Side-chain replacements in a minibinder against a MarR family regulator

The target was a MarR family winged helix-turn-helix transcriptional regulator from Mucilaginibacter sp. 21P.

Target sequence: MHRKNYNLLVQLIHLVEELENEHGFEKDLTMQDFQDYLNRSKPKEVAHSSQQNQISIKPEQRESDVINLDKKKNVENNISRLLLLINRHARNYAKKAFENTPLQTLEELSYLAMLYNITSITKSELINQNFQEKTSGTEIIRRLLANELAVQFNDGLDKRSKRLKITENGKRLLESMFKKLGLVSELLVHNLATDERDMLLAILQKLDIFHRSEYAEIRNMDIQQLQAFLQPK

Starting minibinder: MIEELKREIDELMPDLREAVERLEPLVRSGELTASQAAFQLEFGMSSYEGLAARNPKKYARLTRLIRALFAAIEREARS

Folding the sequences together gives this model.
């Protein structure tokens, strides 16, 4: 069952945890206890009551405090920072899968995986589909060609456009990596329960659809245009 | 059921035919799970098919067919 208000549920869970920590399970908590807490402890932000006034011996309690940052409008910043950090972890784990292969980056893997699924594609379209700048994308393609994982040939319709096709070596390389990639992917989400993984995937897919659909327009905006784009009216 | 699923996928996106043919034996042997095979095909599909936002019904149907295909292949290999 998909839950429309997942962020609210997560916030409620954190608030219940705060209430339990405050009272230490000395009594059974009820809905009324929770309502009373909300009515009187709304100004009691994590930074005010749990970080500054409490003795913390272990860093693990600070992780909960970070999640409970009182600046409600900081959720987007925290999401952004965590996505960047999780991406860095994913890249570090992927190096284990690249061991003893000519691949060095997740971008090279991404291009190779796309080429595996199609007969051919122009260089420009491959780069655009990976949301990269031309210079960076051209360098990735150069490495794939140099390692003989792809070949370049003239477009039959437009001789000025070059097309790419995966080689048999590229196909075998990607196929040889599936097991390792699966292990790395499992590691990335290992501490999540099955329902948490399903929810995360759904949220990430929702974000992916939006950013893919808006990519061409947003990439050309300056900061003033972006500000206008985000306005409700 | 497997052959019908392959036919439907081929009608919607013939470019995937070779990839399906290469991935099937890997799923049957257990070298690849059904989920991994489906993910590989879905990976480029949202980009290639002009993005899920541009043709969401086709994307959703193709995704379901791909997942059903490899699940059926995996189940058949286990029986």
């Amino acid at each position: 069952m998909h839950r429309k208000n997942y962020n609210l549920l997560v916030q409620l869970i954190h608030l219940v945890e705060e209430l339990e920590n405050e009272h230490g399970f000395e009594k059974d908590l009820t809905m009324q206890d929770f309502q009373d807490y909300l009515n009187r402890s709304k100004p009691k932000e994590v930074a005010h009551s749990s970080q500054q006034n409490q003795i913390s011996i272990k860093p693990e309690q600070r992780e909960s405090d970070v999640i409970n940052l009182d600046k409600k409008k900081n959720v987007e910043n925290n999401i952004s920072r965590l996505l960047l950090l999780i991406n860095r972890h994913a890249r570090n784990y992927a190096k284990k899968a690249f061991e003893n292969t000519p691949l060095q980056t997740l971008e090279e893997l991404s291009y190779l995986a796309m080429l595996y699924n199609i007969t051919s594609i122009t260089k420009s379209e491959l780069i655009n589909q990976n949301f990269q700048e031309k210079t960076s994308g051209t360098e990735i393609i150069r490495r794939l060609l140099a390692n003989e994982l792809a070949v370049q040939f003239n477009d039959g319709l437009d001789k000025r456009s070059k097309r790419l096709k995966i080689t048999e070596n590229g196909k075998r390389l990607l196929e040889s990596m599936f097991k390792k990639l699966g292990l790395v992917s499992e590691l990335l989400v290992h501490n999540l329960a099955t329902d948490e993984r399903d929810m995360l995937l759904a949220i990430l897919q929702k974000l992916d659809i939006f950013h893919r659909s808006e990519y061409a327009e947003i990439r050309n905006m300056d900061i003033q245009q972006l500000q206008a784009f985000l306005q409700p009216k | 059921m497997i052959e019908e699923l392959k036919r439907e996928i081929d009608e919607l996106m013939p470019d995937l035919r070779e990839a399906v043919e290469r991935l099937e034996p890997l799923v049957r042997s257990g070298e690849l799970t059904a989920s991994q095979a489906a993910f590989q095909l879905e990976f480029g599909m949202s980009s290639y098919e002009g993005l899920a936002a541009r043709n969401p019904k086709k994307y959703a149907r193709l995704t379901r067919l791909i997942r059903a295909l490899f699940a059926a292949i995996e189940r058949e290999a286990r029986s």

Every structure and binding effect described here was predicted by computation, not measured.

1. The first trial made the binder replacements Leu23Gln/Gln40Ala. Both original residues lay against the target's Tyr116 and Phe178, and Gln40 also hydrogen-bonded to target Asn117 and the Ala113 backbone. The variant ranked far lower than the starting design, which remained the reference (the best design so far). No reliable binding pose emerged, perhaps because a polar side chain and a very short one covered the two aromatic rings poorly.

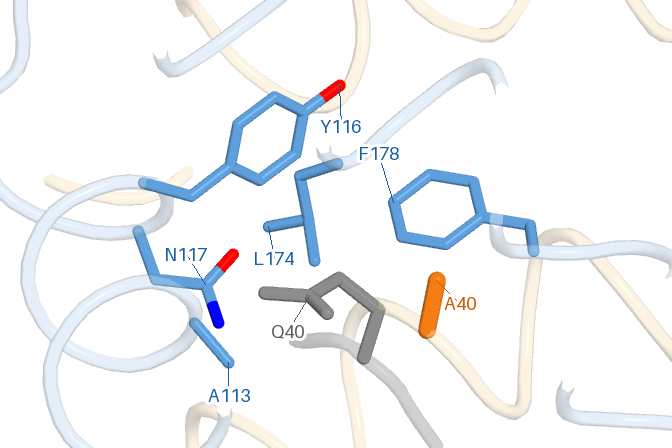
Gln40Ala, with the old side chain in gray, the new one in orange, and target Ala113, Tyr116, Asn117 and Phe178 in blue. The close-ups each come from a single predicted structure, whose polar contacts are dashed; only those that persist from model to model count as bonds in the text.

2. Arg22Met/Phe43Tyr changed an arginine that formed salt bridges with target Glu168 and Glu175, and a phenylalanine resting on target Ser110, Ala113 and Met114. Predicted affinity decreased sharply. The binder could not be placed with confidence, and either the lost charge pairs or the cost of burying a hydroxyl may have been responsible.

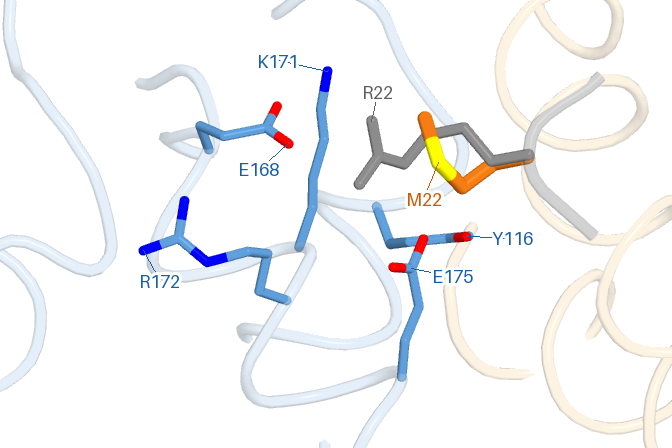
Arg22Met overlaid on the reference pose, near target Tyr116, Glu168 and Glu175.

3. Gln40Met/Ala60Leu replaced the glutamine bonded to target Ala113 and Asn117, along with an alanine that had no steady target contact. The pair was predicted to be beneficial and became the reference. In a shifted pose, Met40 lay against target Tyr116, Leu174, Glu175 and Phe178, Leu60 reached target Ile209, and binder Glu31 paired with target Lys179. A flexible nonpolar chain plausibly suited this largely hydrophobic patch, though either replacement could have supplied the gain.

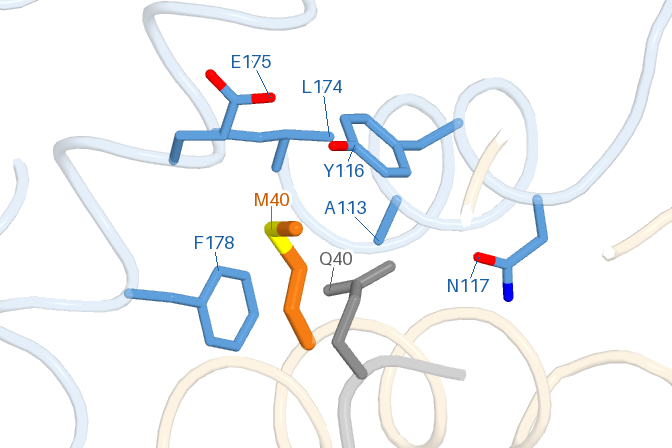
Gln40Met among target Tyr116, Asn117, Leu174 and Phe178.

4. Leu32Met/Glu49Asn altered two loop residues that touched target Lys179 and Phe131, respectively. The variant ranked higher, and both replacements were carried forward. Met32 added contact with target Glu175, while Asn49 hydrogen-bonded to the backbones of target Asn128 and Gln129, the latter through its own backbone. Better anchoring of either loop could explain the result.

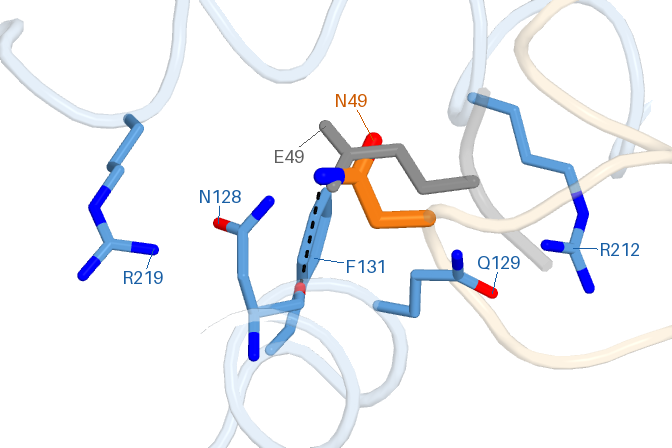
Glu49Asn beside target Asn128, Gln129 and Phe131.

5. In Glu18Leu/Phe39Trp, the glutamate had formed a salt bridge with target Lys171, and the phenylalanine had touched target Phe178 and Leu181. This design was predicted to bind far worse. Trp39 kept the same partners and Leu18 met target Ile118 and Thr119, but the Lys171 bridge vanished, as did both bridges from binder Arg22. Losing that charge network probably outweighed the new packing.

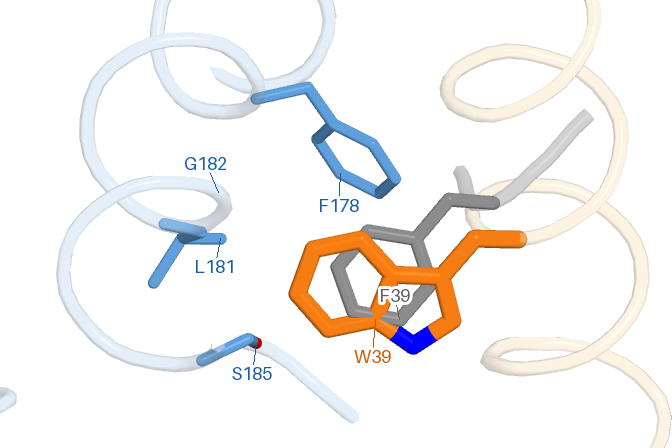
Phe39Trp next to target Phe178 and Leu181.

6. Met40Leu/Phe43Leu changed two residues that shared target Phe178, with Phe43 also covering target Leu109, Ser110 and Ala113. The combination was expected to hurt. Leu40 no longer reached target Glu175, and Leu43 lost target Ser110 and Phe178. Leucine kept both positions hydrophobic but apparently lacked the reach of the original residues.

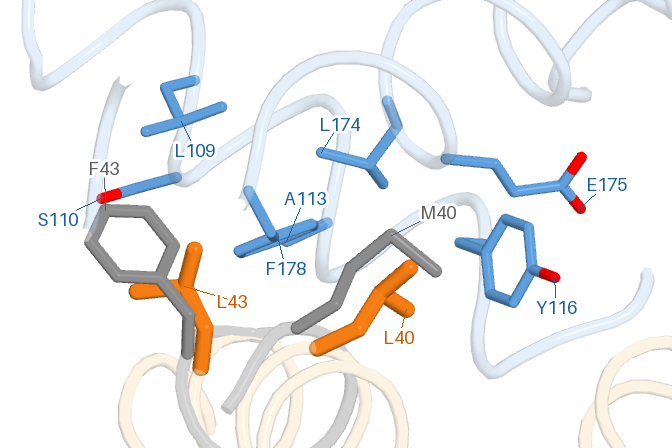
Met40Leu/Phe43Leu facing target Leu109, Ala113, Tyr116 and Phe178.

7. Leu16Thr/Asn49His replaced a leucine lying against target Asn117 and the asparagine bonded to target Asn128 and Gln129. Predicted affinity decreased. Thr16 made a hydrogen bond to Asn117, and His49 kept one to Gln129 but none to Asn128. The new bond may not have repaid the lost packing and loop anchoring.

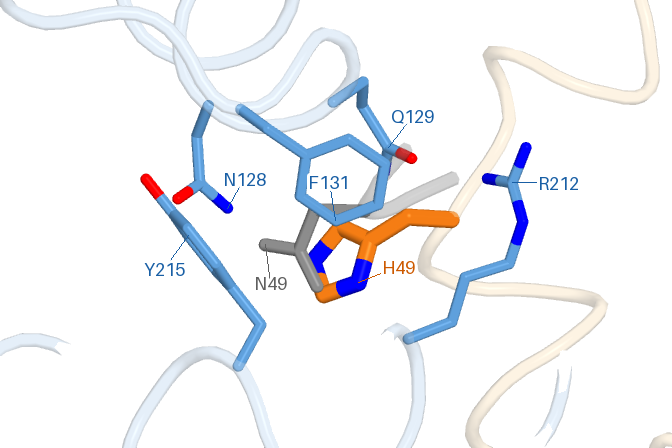
Asn49His near target Asn128, Gln129 and Phe131.

8. Leu23Tyr/Met32Phe put rings where leucine had touched target Tyr116 and methionine had touched target Glu175 and Lys179. The pair was predicted to be strongly deleterious. No dependable model of the complex resulted, so crowding by the larger, stiffer side chains was only a possible explanation.

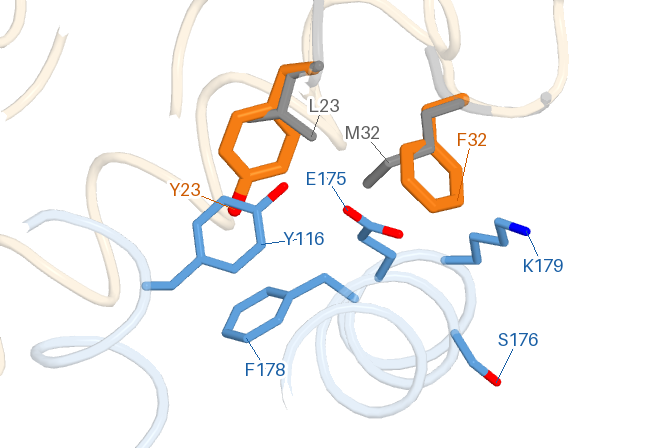
Leu23Tyr/Met32Phe overlaid on the reference pose, with target Tyr116, Glu175, Phe178 and Lys179.

9. Ala19Pro/Tyr48Asn changed an alanine against target Tyr116 and a tyrosine that touched target Phe131 and shared a backbone hydrogen bond with target Gln129. The variant was predicted to bind better and became the reference. Pro19 contacted both Tyr116 and Asn117 of the target, while Asn48 only grazed the target loop. Binder Gly50 took over the bond to Gln129, and binder Asp15 gained one to target Thr119. Proline often strains a helix, but closer packing or a resettled loop may have compensated.

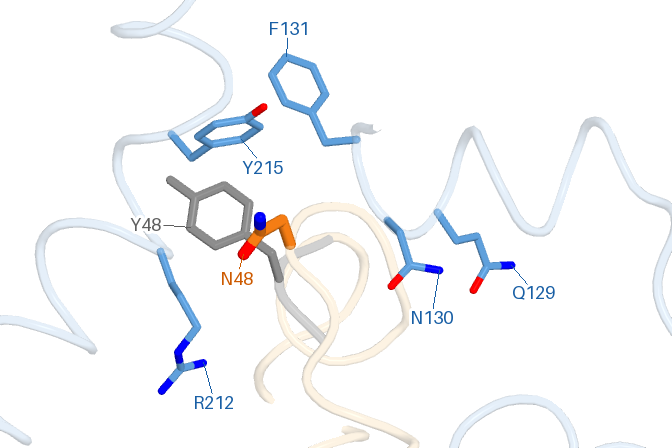
Tyr48Asn alongside target Gln129, Asn130 and Phe131.

10. Arg22Lys/Met45Lys replaced the arginine bridging target Glu168 and Glu175 and a methionine that just brushed target Asn117. The design ranked far lower. Its placement on the target was uncertain, even though position 22 stayed positive. Lysine may have failed to span two carboxylates as arginine's broad guanidinium group could, or the new charge at 45 may have been disruptive.

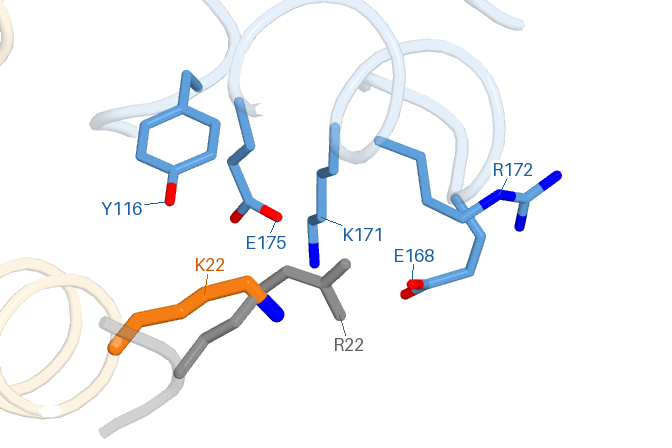
Arg22Lys with target Tyr116, Glu168, Lys171 and Glu175.

11. Met45Leu/Ile66Val involved the same methionine near target Asn117 and an isoleucine without steady target contact. The change was predicted to be neutral and was not kept. Leu45 stayed marginal and Val66 stayed off the target, while contacts elsewhere were both gained and lost. Conservative replacements at such peripheral sites probably mattered little.

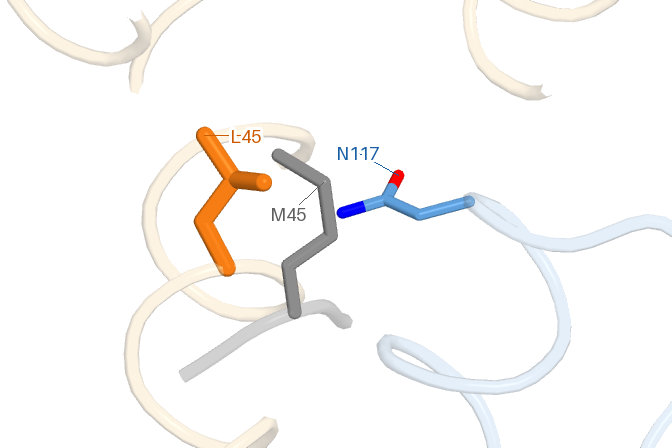
Met45Leu near target Asn117.

12. Phe43Trp/Gly50Glu enlarged the ring over target Leu109, Ser110, Ala113 and Phe178, and replaced the glycine bonded to target Gln129. Predicted affinity was about unchanged, so the reference stood. Trp43 kept those partners, reached target Leu106 and hydrogen-bonded to Ser110, while the Glu50 backbone still bonded to Gln129. Binder Ser47 and Asn49 each lost a hydrogen bond to the target backbone, possibly cancelling any gain.

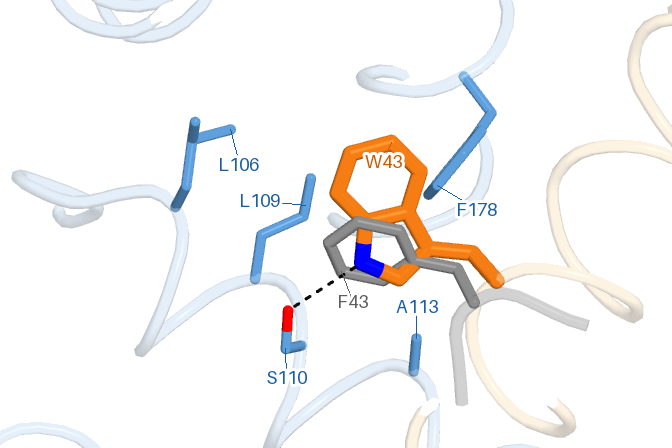
Phe43Trp against target Leu106, Leu109, Ser110, Ala113 and Phe178.

13. Leu23Ile/Asn49Asp made similarly sized replacements for the leucine on target Tyr116 and the asparagine at target Asn128 and Gln129. The variant was predicted to bind worse. Ile23 still touched Tyr116, and Asp49 hydrogen-bonded to Asn128 but lost the bonds to the target backbone. A carboxylate cannot donate a hydrogen bond as an amide can, which may have mattered, as may isoleucine's branching within a helix.

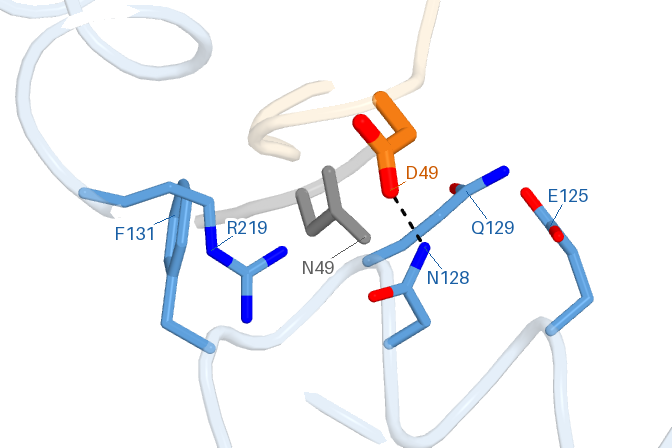
Asn49Asp beside target Glu125, Asn128 and Gln129.

14. In Asp15Glu/Gly44Val, the aspartate had contacted target Ile118 and Thr119, and the glycine had lightly touched target Ala113, Met114 and Asn117. The pair was expected to hurt considerably. Val44 pressed against target Ala113, Tyr116 and Asn117, the pose shifted, and binder Arg22 and Leu23 left Tyr116. Valine may have wedged the helices apart, although Glu15 also lost both of the aspartate's partners.

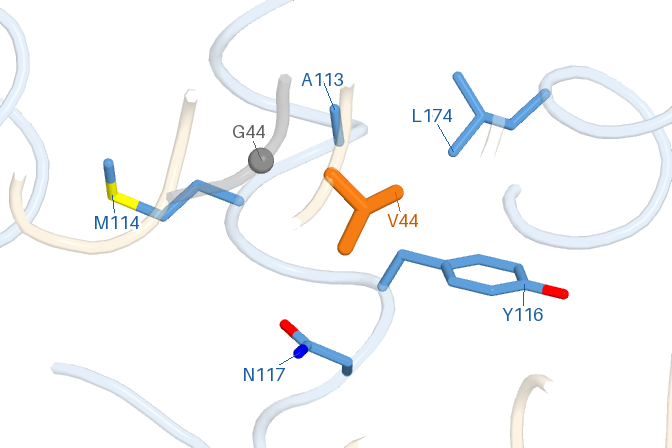
Gly44Val facing target Ala113, Met114, Tyr116 and Asn117.

15. Leu23Lys/Phe43Gln replaced the leucine on target Tyr116 and the ring between target Leu109 and Phe178. A large decrease in predicted affinity followed. No convincing bound arrangement was found, probably because charged or polar groups are costly to bury against these nonpolar surfaces.

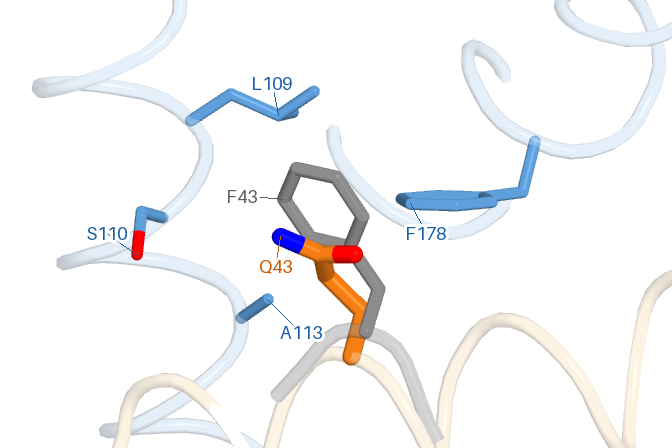
Phe43Gln overlaid on the reference pose, with target Leu109, Ser110, Ala113 and Phe178.

16. Pro19Asn/Pro56Glu changed one proline lying on target Tyr116 and Asn117 and another with no steady target contact. This variant ranked far below the reference. Asn19 hydrogen-bonded to target Asn117, Lys171 and the Tyr116 backbone, but binder Asp15, Arg22 and Glu31 lost packing contacts. The new bonds may not have paid for stripping water from the amide, and removing Pro56 could have affected the binder's fold.

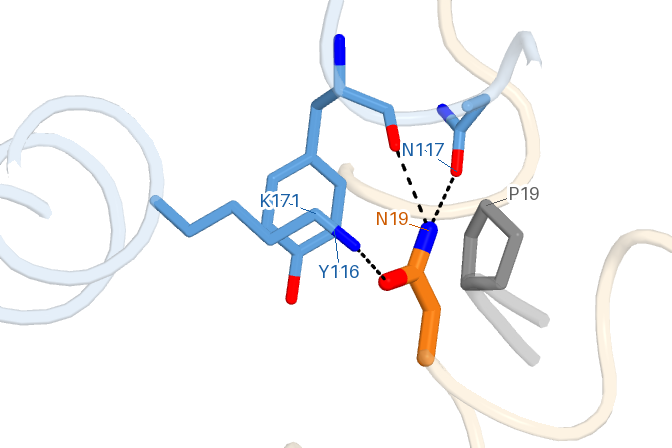
Pro19Asn among target Tyr116, Asn117 and Lys171.

17. Gly44Asn/Arg54Lys replaced the glycine close to target Ala113, Met114 and Asn117, and an arginine paired with target Glu125. The combination was predicted to be highly deleterious. Asn44 hydrogen-bonded to Asn117 and the Met114 backbone, but the binder moved and Lys54 did not keep the salt bridge. As with valine, the shift suggested little room for a side chain at 44.

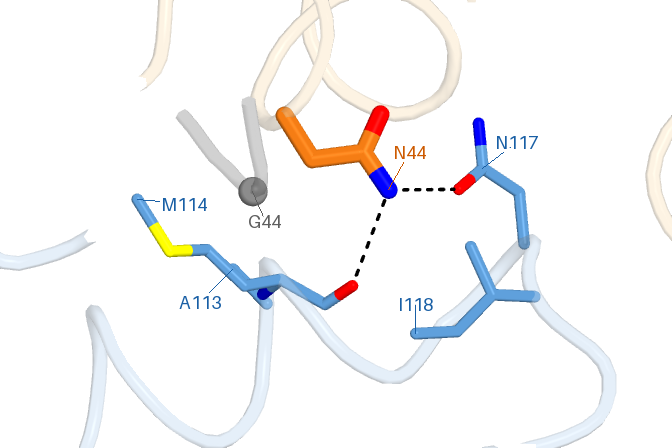
Gly44Asn near target Ala113, Met114, Asn117 and Ile118.

18. Met40Trp/Gly50Leu enlarged the methionine against target Tyr116, Leu174, Glu175 and Phe178, and the glycine bonded to target Gln129. The design was predicted to bind much worse. In an altered pose, Trp40 lay on target Ala113, Phe178 and Leu181, while Leu50 touched target Glu125 and lost the Gln129 bond. The indole was perhaps too bulky for methionine's site.

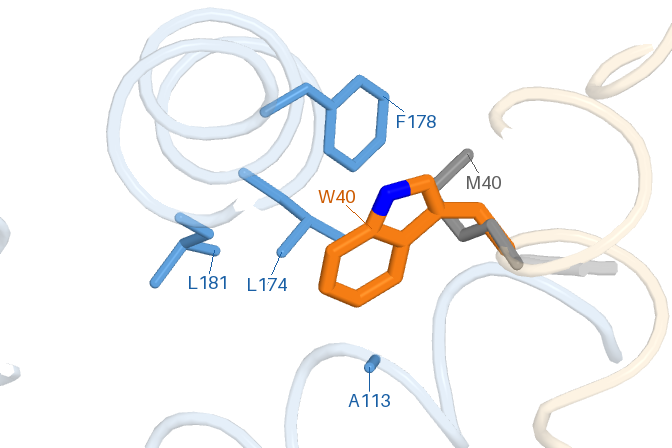
Met40Trp with the reference binder overlaid on the new pose, near target Ala113, Leu174, Phe178 and Leu181.

The best design came from trial 9. It carried Ala19Pro/Leu32Met/Gln40Met/Tyr48Asn/Glu49Asn/Ala60Leu, ranked far higher than the start, and had a confidently predicted interface.

Final sequence: MIEELKREIDELMPDLREPVERLEPLVRSGEMTASQAAFMLEFGMSSNNGLAARNPKKYLRLTRLIRALFAAIEREARS

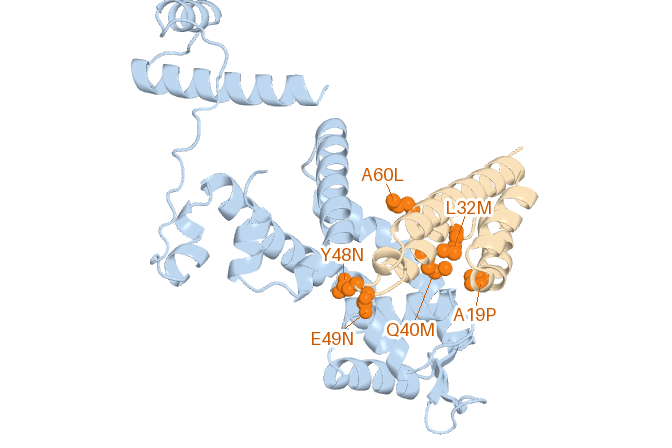
The final complex, with the target in pale blue, the binder in pale orange, and side chains that differ from the start as orange spheres.

Because replacements came in pairs, preferences at single positions remained inferences. The predictions favored a closely fitted nonpolar surface over target Leu109, Ala113, Tyr116, Leu174 and Phe178. On the binder, that meant proline at 19, leucine at 23, methionine at 40 and phenylalanine at 43, where tryptophan also appeared tolerable, with methionine at 32 along the edge.

Around that core, the predictions favored salt bridges from binder Arg22 to target Glu168 and Glu175, and from binder Glu18, Glu31 and Arg54 to target Lys171, Lys179 and Glu125, respectively. They also favored binder Asn49 and Gly50 hydrogen-bonding to the target backbone at Asn128 and Gln129. They argued against polar side chains at binder positions 23 and 43, bulky rings at 23 and 40, replacing Arg22 or Gly44, and adding local contacts at the expense of packing on target Tyr116.